Scientist: The target is the glycine cleavage system H protein from Chloroflexota, possibly just one domain of it: MSQNEIRYSKEHEWVKSTEEGLVLIGVTKFAQEQMGDVVYVEIDDVGTSCDQFAKVGEIESVKAVSDLYTPIGGEIVEINQELINNPELVNNDPLNEGWMLKIKVLDIQEINNLMTEEEYNKYIQQL

The starting nanobody is: QVQLQESGGGLVQPGGSLRLSCAASGTGASLEHAGWYRQAPGKERELVASIAGSGFKAYAESVEGRFTISRDNVKNTLYLQMNSLKPEDTAMYYCRDRDTKSWGQGTQVTVSS

Structure prediction before any mutation:
Amino acid sequence: MSQNEIRYSKEHEWVKSTEEGLVLIGVTKFAQEQMGDVVYVEIDDVGTSCDQFAKVGEIESVKAVSDLYTPIGGEIVEINQELINNPELVNNDPLNEGWMLKIKVLDIQEINNLMTEEEYNKYIQQL
Amino acid sequence: QVQLQESGGGLVQPGGSLRLSCAASGTGASLEHAGWYRQAPGKERELVASIAGSGFKAYAESVEGRFTISRDNVKNTLYLQMNSLKPEDTAMYYCRDRDTKSWGQGTQVTVSS
């Protein structure tokens, strides 16, 4: 997948296209490193409508419970069921098998509020 | 309703061992996604050890190598084997079933000479 297809939020979530109008969402490698070992993931139900940057779930790790925010608005259409029994995928493969939810995008122009990979890498260097 | 009952706490000397048990009963009790938490006086409750449905285990850094979580699916019981106990392990220990969001009543562990 092209690097230009992945966008990032300041809350360390990523979004990438999978099919027309559908995107996958997860947390960045930086985020999972800060959280430590993930032990449980809870995501809002399929069919939930959410605005850009709204809370859509929680991630429990050995260190803390963190909120999950969606980088783009729309309707939740799928949740990664593998994370129920294998929450460590968030740590081990955050950008692929560790994806968390799929959203049917309402307004694709919202990606203009998100960072490219280059912008995100610069952002996290300044933290 | 799910009921969780911890046992096995007590007073031990530093370097000692204890084994905590958490028996689950009631409708929906499974301990499939479960963990042990502890709370010392004046501190926030913290995760100590976790087990996922796959059997994947995770531990707080402070207990890794000393504590072992396990589950007996036939007895529907969660265990925490605690070895090389230290005074900072003194706390009330709680069992949690994440799927039902249930807590046990807790069992006290005190590590003191």
């Amino acid at each position: 997948m092209s690097q230009n297809e992945i966008r990032y939020s300041k809350e360390h979530e990523w979004v990438k296209s999978t099919e027309e109008g559908l995107v996958l969402i997860g947390v960045t490698k930086f985020a999972q490193e800060q959280m430590g070992d993930v032990v449980y993931v809870e995501i809002d139900d399929v069919g939930t409508s959410c605005d850009q940057f709204a809370k859509v779930g929680e991630i429990e790790s050995v260190k803390a419970v963190s909120d999950l925010y969606t980088p783009i608005g729309g309707e939740i259409v799928e949740i990664n069921q593998e994370l129920i029994n294998n929450p460590e995928l968030v740590n081990n493969d955050p950008l692929n098998e560790g994806w968390m939810l799929k959203i049917k995008v309402l307004d694709i122009q919202e990606i203009n509020n998100l960072m490219t990979e280059e912008e995100y890498n610069k952002y996290i260097q300044q933290l | 309703q799910v009921q969780l009952q911890e046992s096995g706490g007590g007073l031990v000397q530093p370097g000692g061992s204890l084994r905590l048990s958490c028996a689950a009963s009631g409708t929906g009790a499974s301990l499939e996604h479960a963990g042990w938490y502890r709370q010392a006086p004046g501190k926030e409750r913290e995760l100590v050890a976790s087990i996922a449905g796959s059997g994947f285990k995770a531990y707080a850094e402070s207990v890794e190598g000393r504590f072992t979580i396990s589950r007996d699916n036939v007895k529907n019981t969660l265990y925490l084997q605690m070895n090389s106990l230290k005074p900072e392990d003194t706390a009330m220990y709680y069992c949690r079933d994440r799927d039902t969001k249930s807590w046990g009543q807790g069992t006290q562990v005190t590590v003191s000479s």

Where does it sit?

Colleague: Numbering each chain sequentially, it covers target strand residues V39, Y40, E42 and E60, nearby V62, and a mostly helical stretch from I84 to E88. Binder H33 hydrogen-bonds to I84's backbone and N85, L47 rests against V39 and V62, and Y37, R98 and K101 meet the acidic E60 and E42. All structures and changes in binding here are computed, not measured.

Scientist: What does G53S do in the binder's CDR2?

Colleague: It ranks worse. Glycine only grazes target N85, and with serine the complex cannot be placed reliably, so contacts offer no explanation.

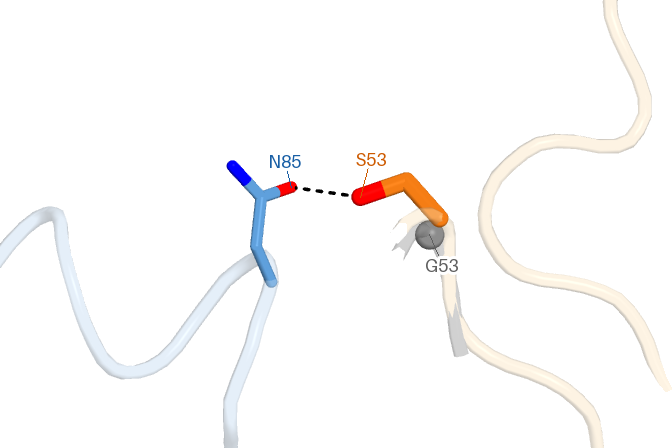
G53S beside target N85, with the old side chain gray, the new one orange and target residues blue. These views use one predicted model apiece and draw its polar contacts as dashes; the discussion ignores those that don't recur across predictions.

Scientist: And A52E+D99V?

Colleague: That mutant is far inferior by the score, with no dependable pose. Originally A52 lies against target P87, and D99, in CDR3, hydrogen-bonds to target Y40. Glutamate may be too large or too acidic near target E88, but neither swap is isolated.

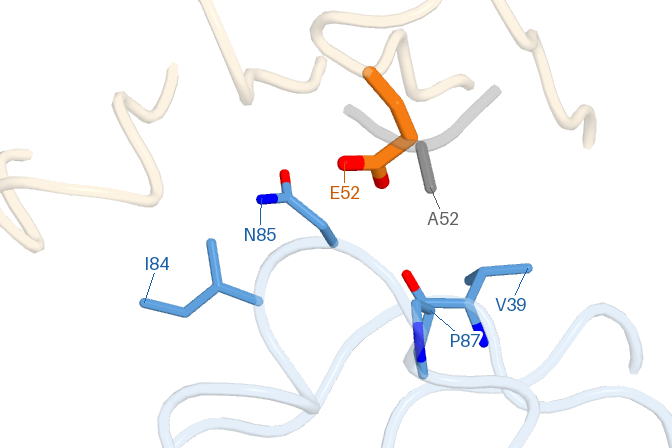
A52E with target V39, I84, N85 and P87.

Scientist: What about A52S?

Colleague: It ranks about the same. Serine keeps the P87 contact and hydrogen-bonds to target N85's backbone, while binder S54 gains a bond to target N86. Those additions bring no clear benefit, so the starting design remains our template, the best so far.

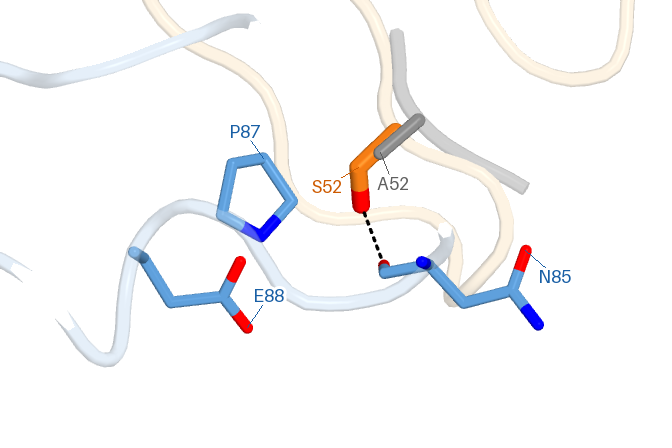
A52S with target N85, P87 and E88.

Scientist: How does D99P fare?

Colleague: The modelled interaction gets stronger, and this becomes the template. Proline gives up the hydrogen bond to target Y40 and only brushes it, while binder H33 settles against target N85. Proline may steady CDR3, and shedding a negative charge may suit this acidic surface.

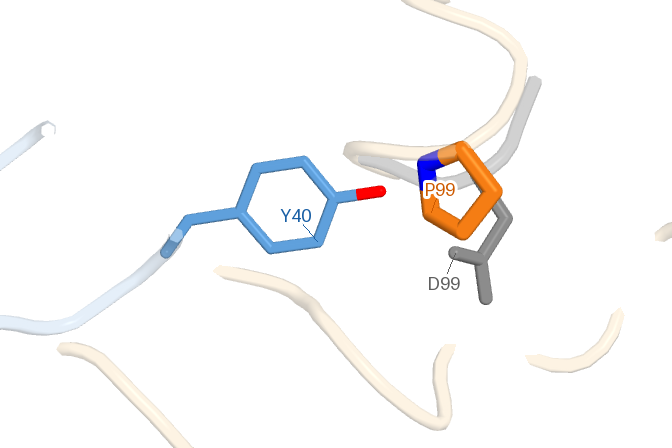
D99P beside target Y40.

Scientist: What happens with F56L in CDR2?

Colleague: It underperforms badly in silico. Phenylalanine lies against target E88, whereas leucine leaves the pose uncertain. Perhaps a shorter, branched side chain cannot cover that surface.

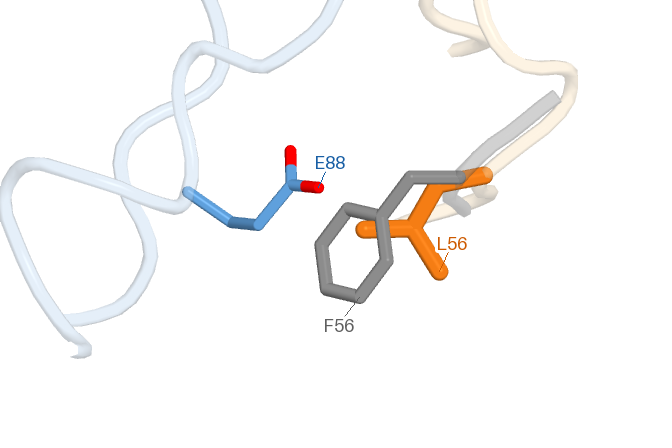
F56L beside target E88.

Scientist: And Y59L, further along?

Colleague: This one ranks worse. Both side chains merely skim target V62, so the contacts don't explain it. The ring might support the nanobody's own structure.

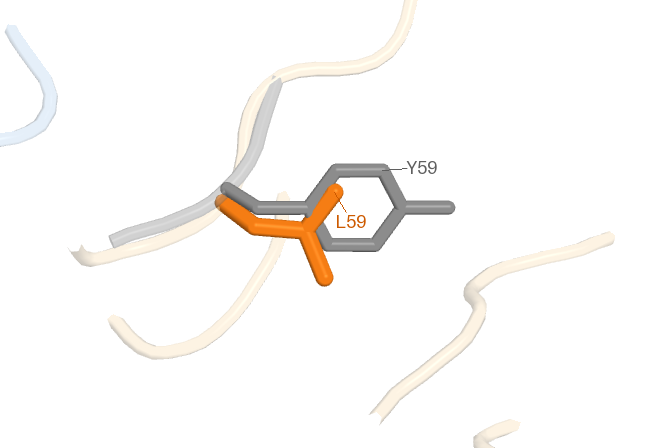
Y59L, with no target residue near enough to draw.

Scientist: What comes of S50G+P99K?

Colleague: The score is essentially level, so the template stays. Glycine loosens CDR2's contact with target V39, and lysine, like proline, hardly reaches Y40. Meanwhile binder L47 gains contact with target E60, and binder A58 with target D37. Gains and losses may cancel.

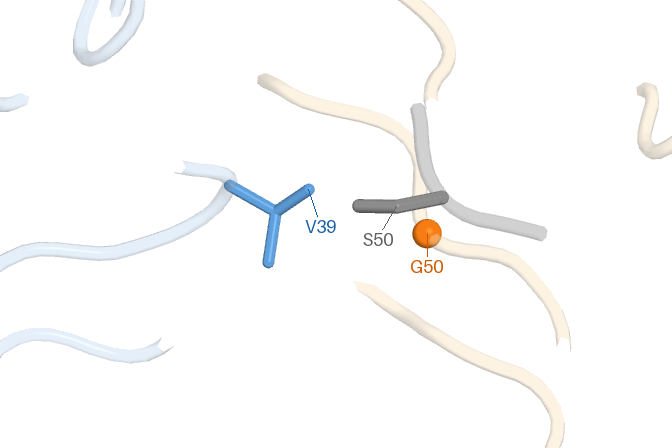
S50G beside target V39.

Scientist: How about S54I?

Colleague: The modelled interaction gets much weaker. Serine hydrogen-bonds to target N85's backbone through both its hydroxyl and its own backbone. Isoleucine yields no trustworthy pose, plausibly because it puts greasy bulk where a small polar group fits.

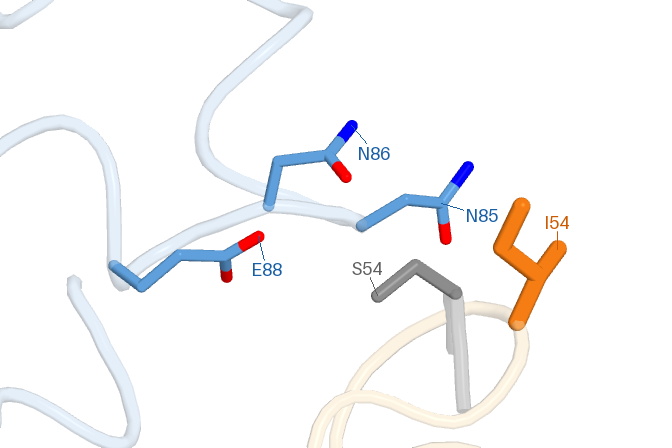
S54I laid onto the earlier design's pose, with target N85, N86 and E88.

Scientist: What does F56R+R98Y do?

Colleague: It is far superior by the score and becomes the template. Arginine keeps position 56 against target E88, now with a complementary charge. In CDR3, tyrosine keeps the contact with target Y40 but gives up R98's contact with V39 and salt bridge to E60.

The surroundings shift too. Binder H33 trades its packing against Y40 and I84 for contact with P87 and a hydrogen bond to V39's backbone. Binder E32 reaches N85, and A52 eases off P87. Charge matching and ring contact could both help, but neither swap can take the credit alone.

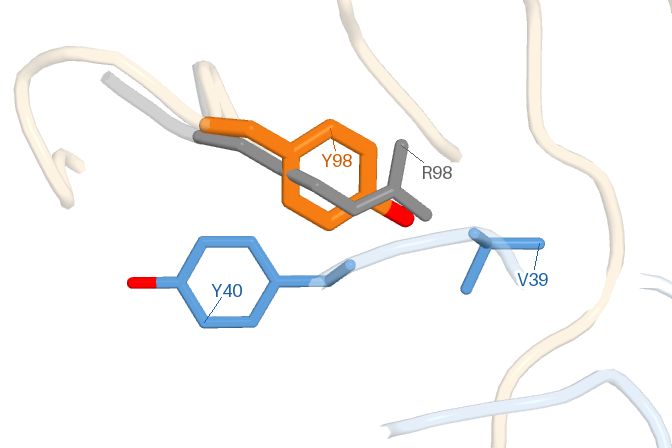
R98Y with target V39 and Y40, the old binder laid onto the new pose.

Scientist: And S54N on that template?

Colleague: It ranks far worse. Serine now hydrogen-bonds to target N86 and E88, and asparagine bonds to both as well. However, binder E32 and H33 lose their packing against N85, and binder R96 loses Y40. Together with isoleucine, this suggests there is little room beyond a serine.

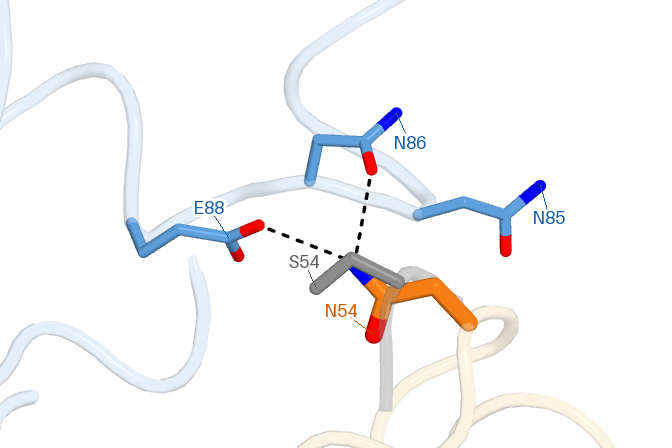
S54N with target N85, N86 and E88.

Scientist: What about G53S+P99L?

Colleague: In silico, it is roughly a tie. Serine preserves the backbone hydrogen bond that glycine now makes with target N85, and adds side-chain contact. Leucine only brushes I84 and N85, whereas proline sits against I84. The binder's E32 and R96 lose packing against N85 and Y40, respectively. Serine's earlier penalty doesn't show, though both the template and the accompanying swap could matter. We keep the template.

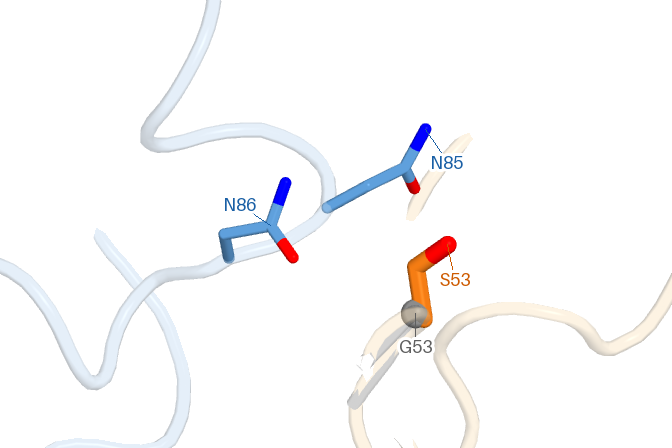
G53S with target N85 and N86.

Scientist: How does E32A fare in CDR1?

Colleague: The ranking hardly moves, and glutamate stays. It rests against target N85, which alanine scarcely reaches, so that contact seems dispensable.

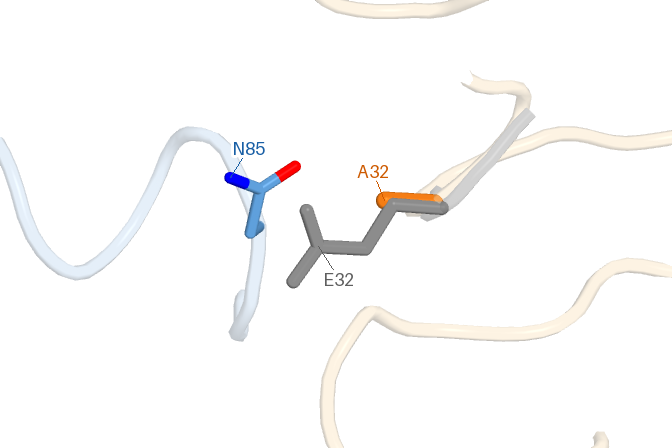
E32A beside target N85.

Scientist: And R96Y in CDR3?

Colleague: The modelled interaction gets weaker. Arginine lies along target Y40 and forms a salt bridge with E60, while tyrosine loses the bridge and only grazes Y40. With R98 already replaced, this positive charge probably matters for pairing with E60.

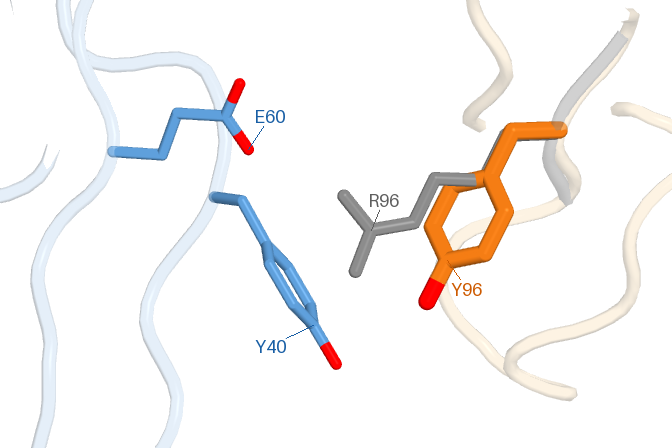
R96Y with target Y40 and E60.

Scientist: What does A52S do on the current template?

Colleague: It outperforms the template in silico and replaces it. Alanine has only glancing contact with target N85, P87 and E88, whereas serine hydrogen-bonds to E88. The same swap was neutral earlier, when it bonded to N85's backbone, so the shifted interface apparently offers its hydroxyl a more useful partner.

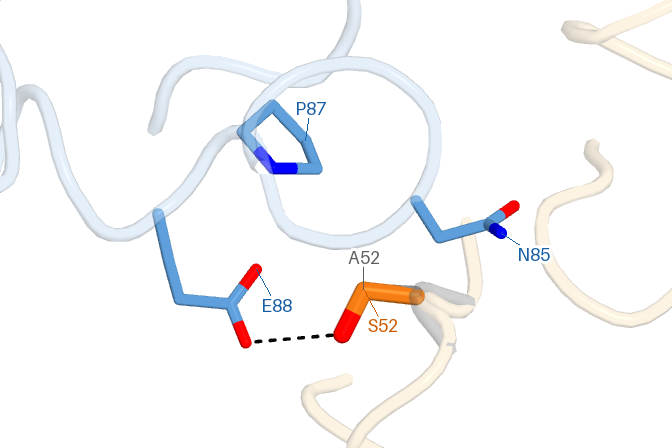
A52S with target N85, P87 and E88.

Scientist: What about E32D+Y59S?

Colleague: That mutant is far inferior by the score. Position 32 loses target N85, and position 59 its faint contact with V62. Binder H33 also loses its bond to I84's backbone and its packing against N85, and S54 its backbone bond to N86. The results for E32A and Y59L cast suspicion on losing the ring, but aspartate could contribute.

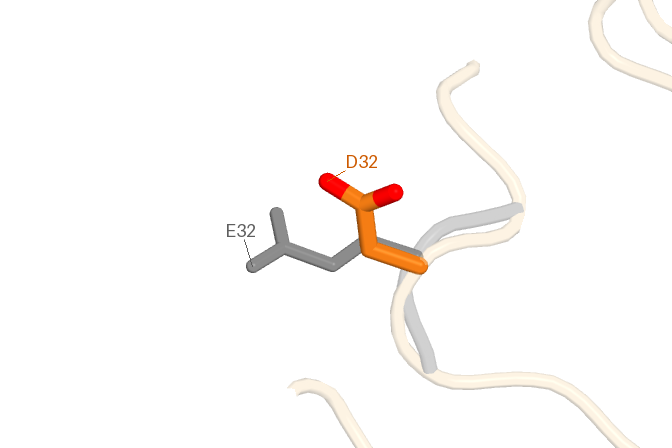
E32D, the old binder laid onto the new pose, with no target residue near enough to draw.

Scientist: And G53Q+Y59F?

Colleague: The modelled interaction is about unchanged, so neither swap is kept. Glutamine retains the backbone bond to target N85 and adds a side-chain bond and packing there, while binder E32 loses that contact. Phenylalanine skims V62 as tyrosine does, consistent with the ring mattering more than its hydroxyl.

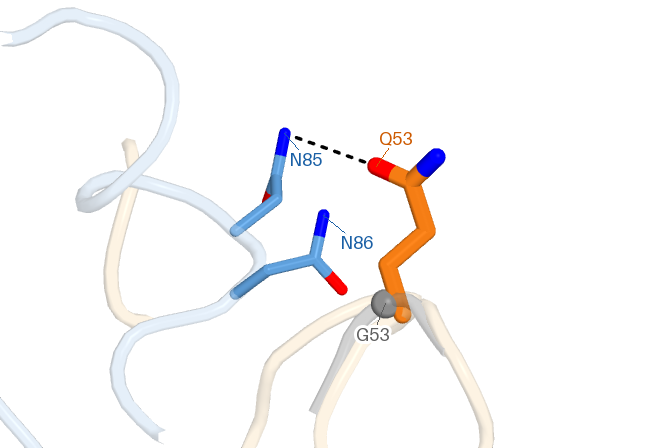
G53Q with target N85 and N86.

Scientist: Which design comes out best overall?

Colleague: The one carrying A52S+F56R+R98Y+D99P, which ranks far better than the start and has a confidently predicted interface: QVQLQESGGGLVQPGGSLRLSCAASGTGASLEHAGWYRQAPGKERELVASISGSGRKAYAESVEGRFTISRDNVKNTLYLQMNSLKPEDTAMYYCRDYPTKSWGQGTQVTVSS

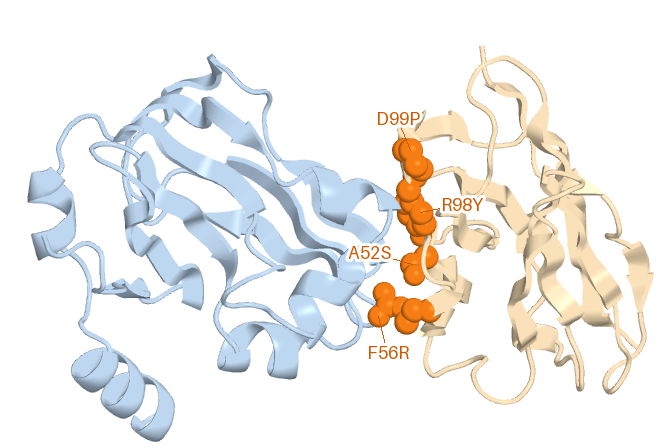
The final complex, target pale blue and binder pale orange, with side chains that differ from the start as orange spheres.

Scientist: So what does this target want from a binder?

Colleague: The predictions favor positive charges facing its acidic residues. In the final model, binder R56 forms a salt bridge with target D37, bonds to V38's backbone and lies against E88. R96 pairs with E60, which Y37 also hydrogen-bonds, and K101 pairs with E42.

They also favor small hydroxyl side chains at binder 52 and 54, both bonding to target E88, with the CDR2 backbone meeting N85 and N86. H33 links the backbones of V39 and I84. Binder L47, Y98 and P99 cover target V39 and V62, Y40, and I84, respectively. H33, Y37, L47 and K101 are never varied, so their roles rest on contacts alone.

Positions 32, 53 and 99 look more tolerant in some settings. The predictions argue against enlarging S54, putting leucine at 56, replacing R96 with tyrosine, or removing the aromatic ring at 59.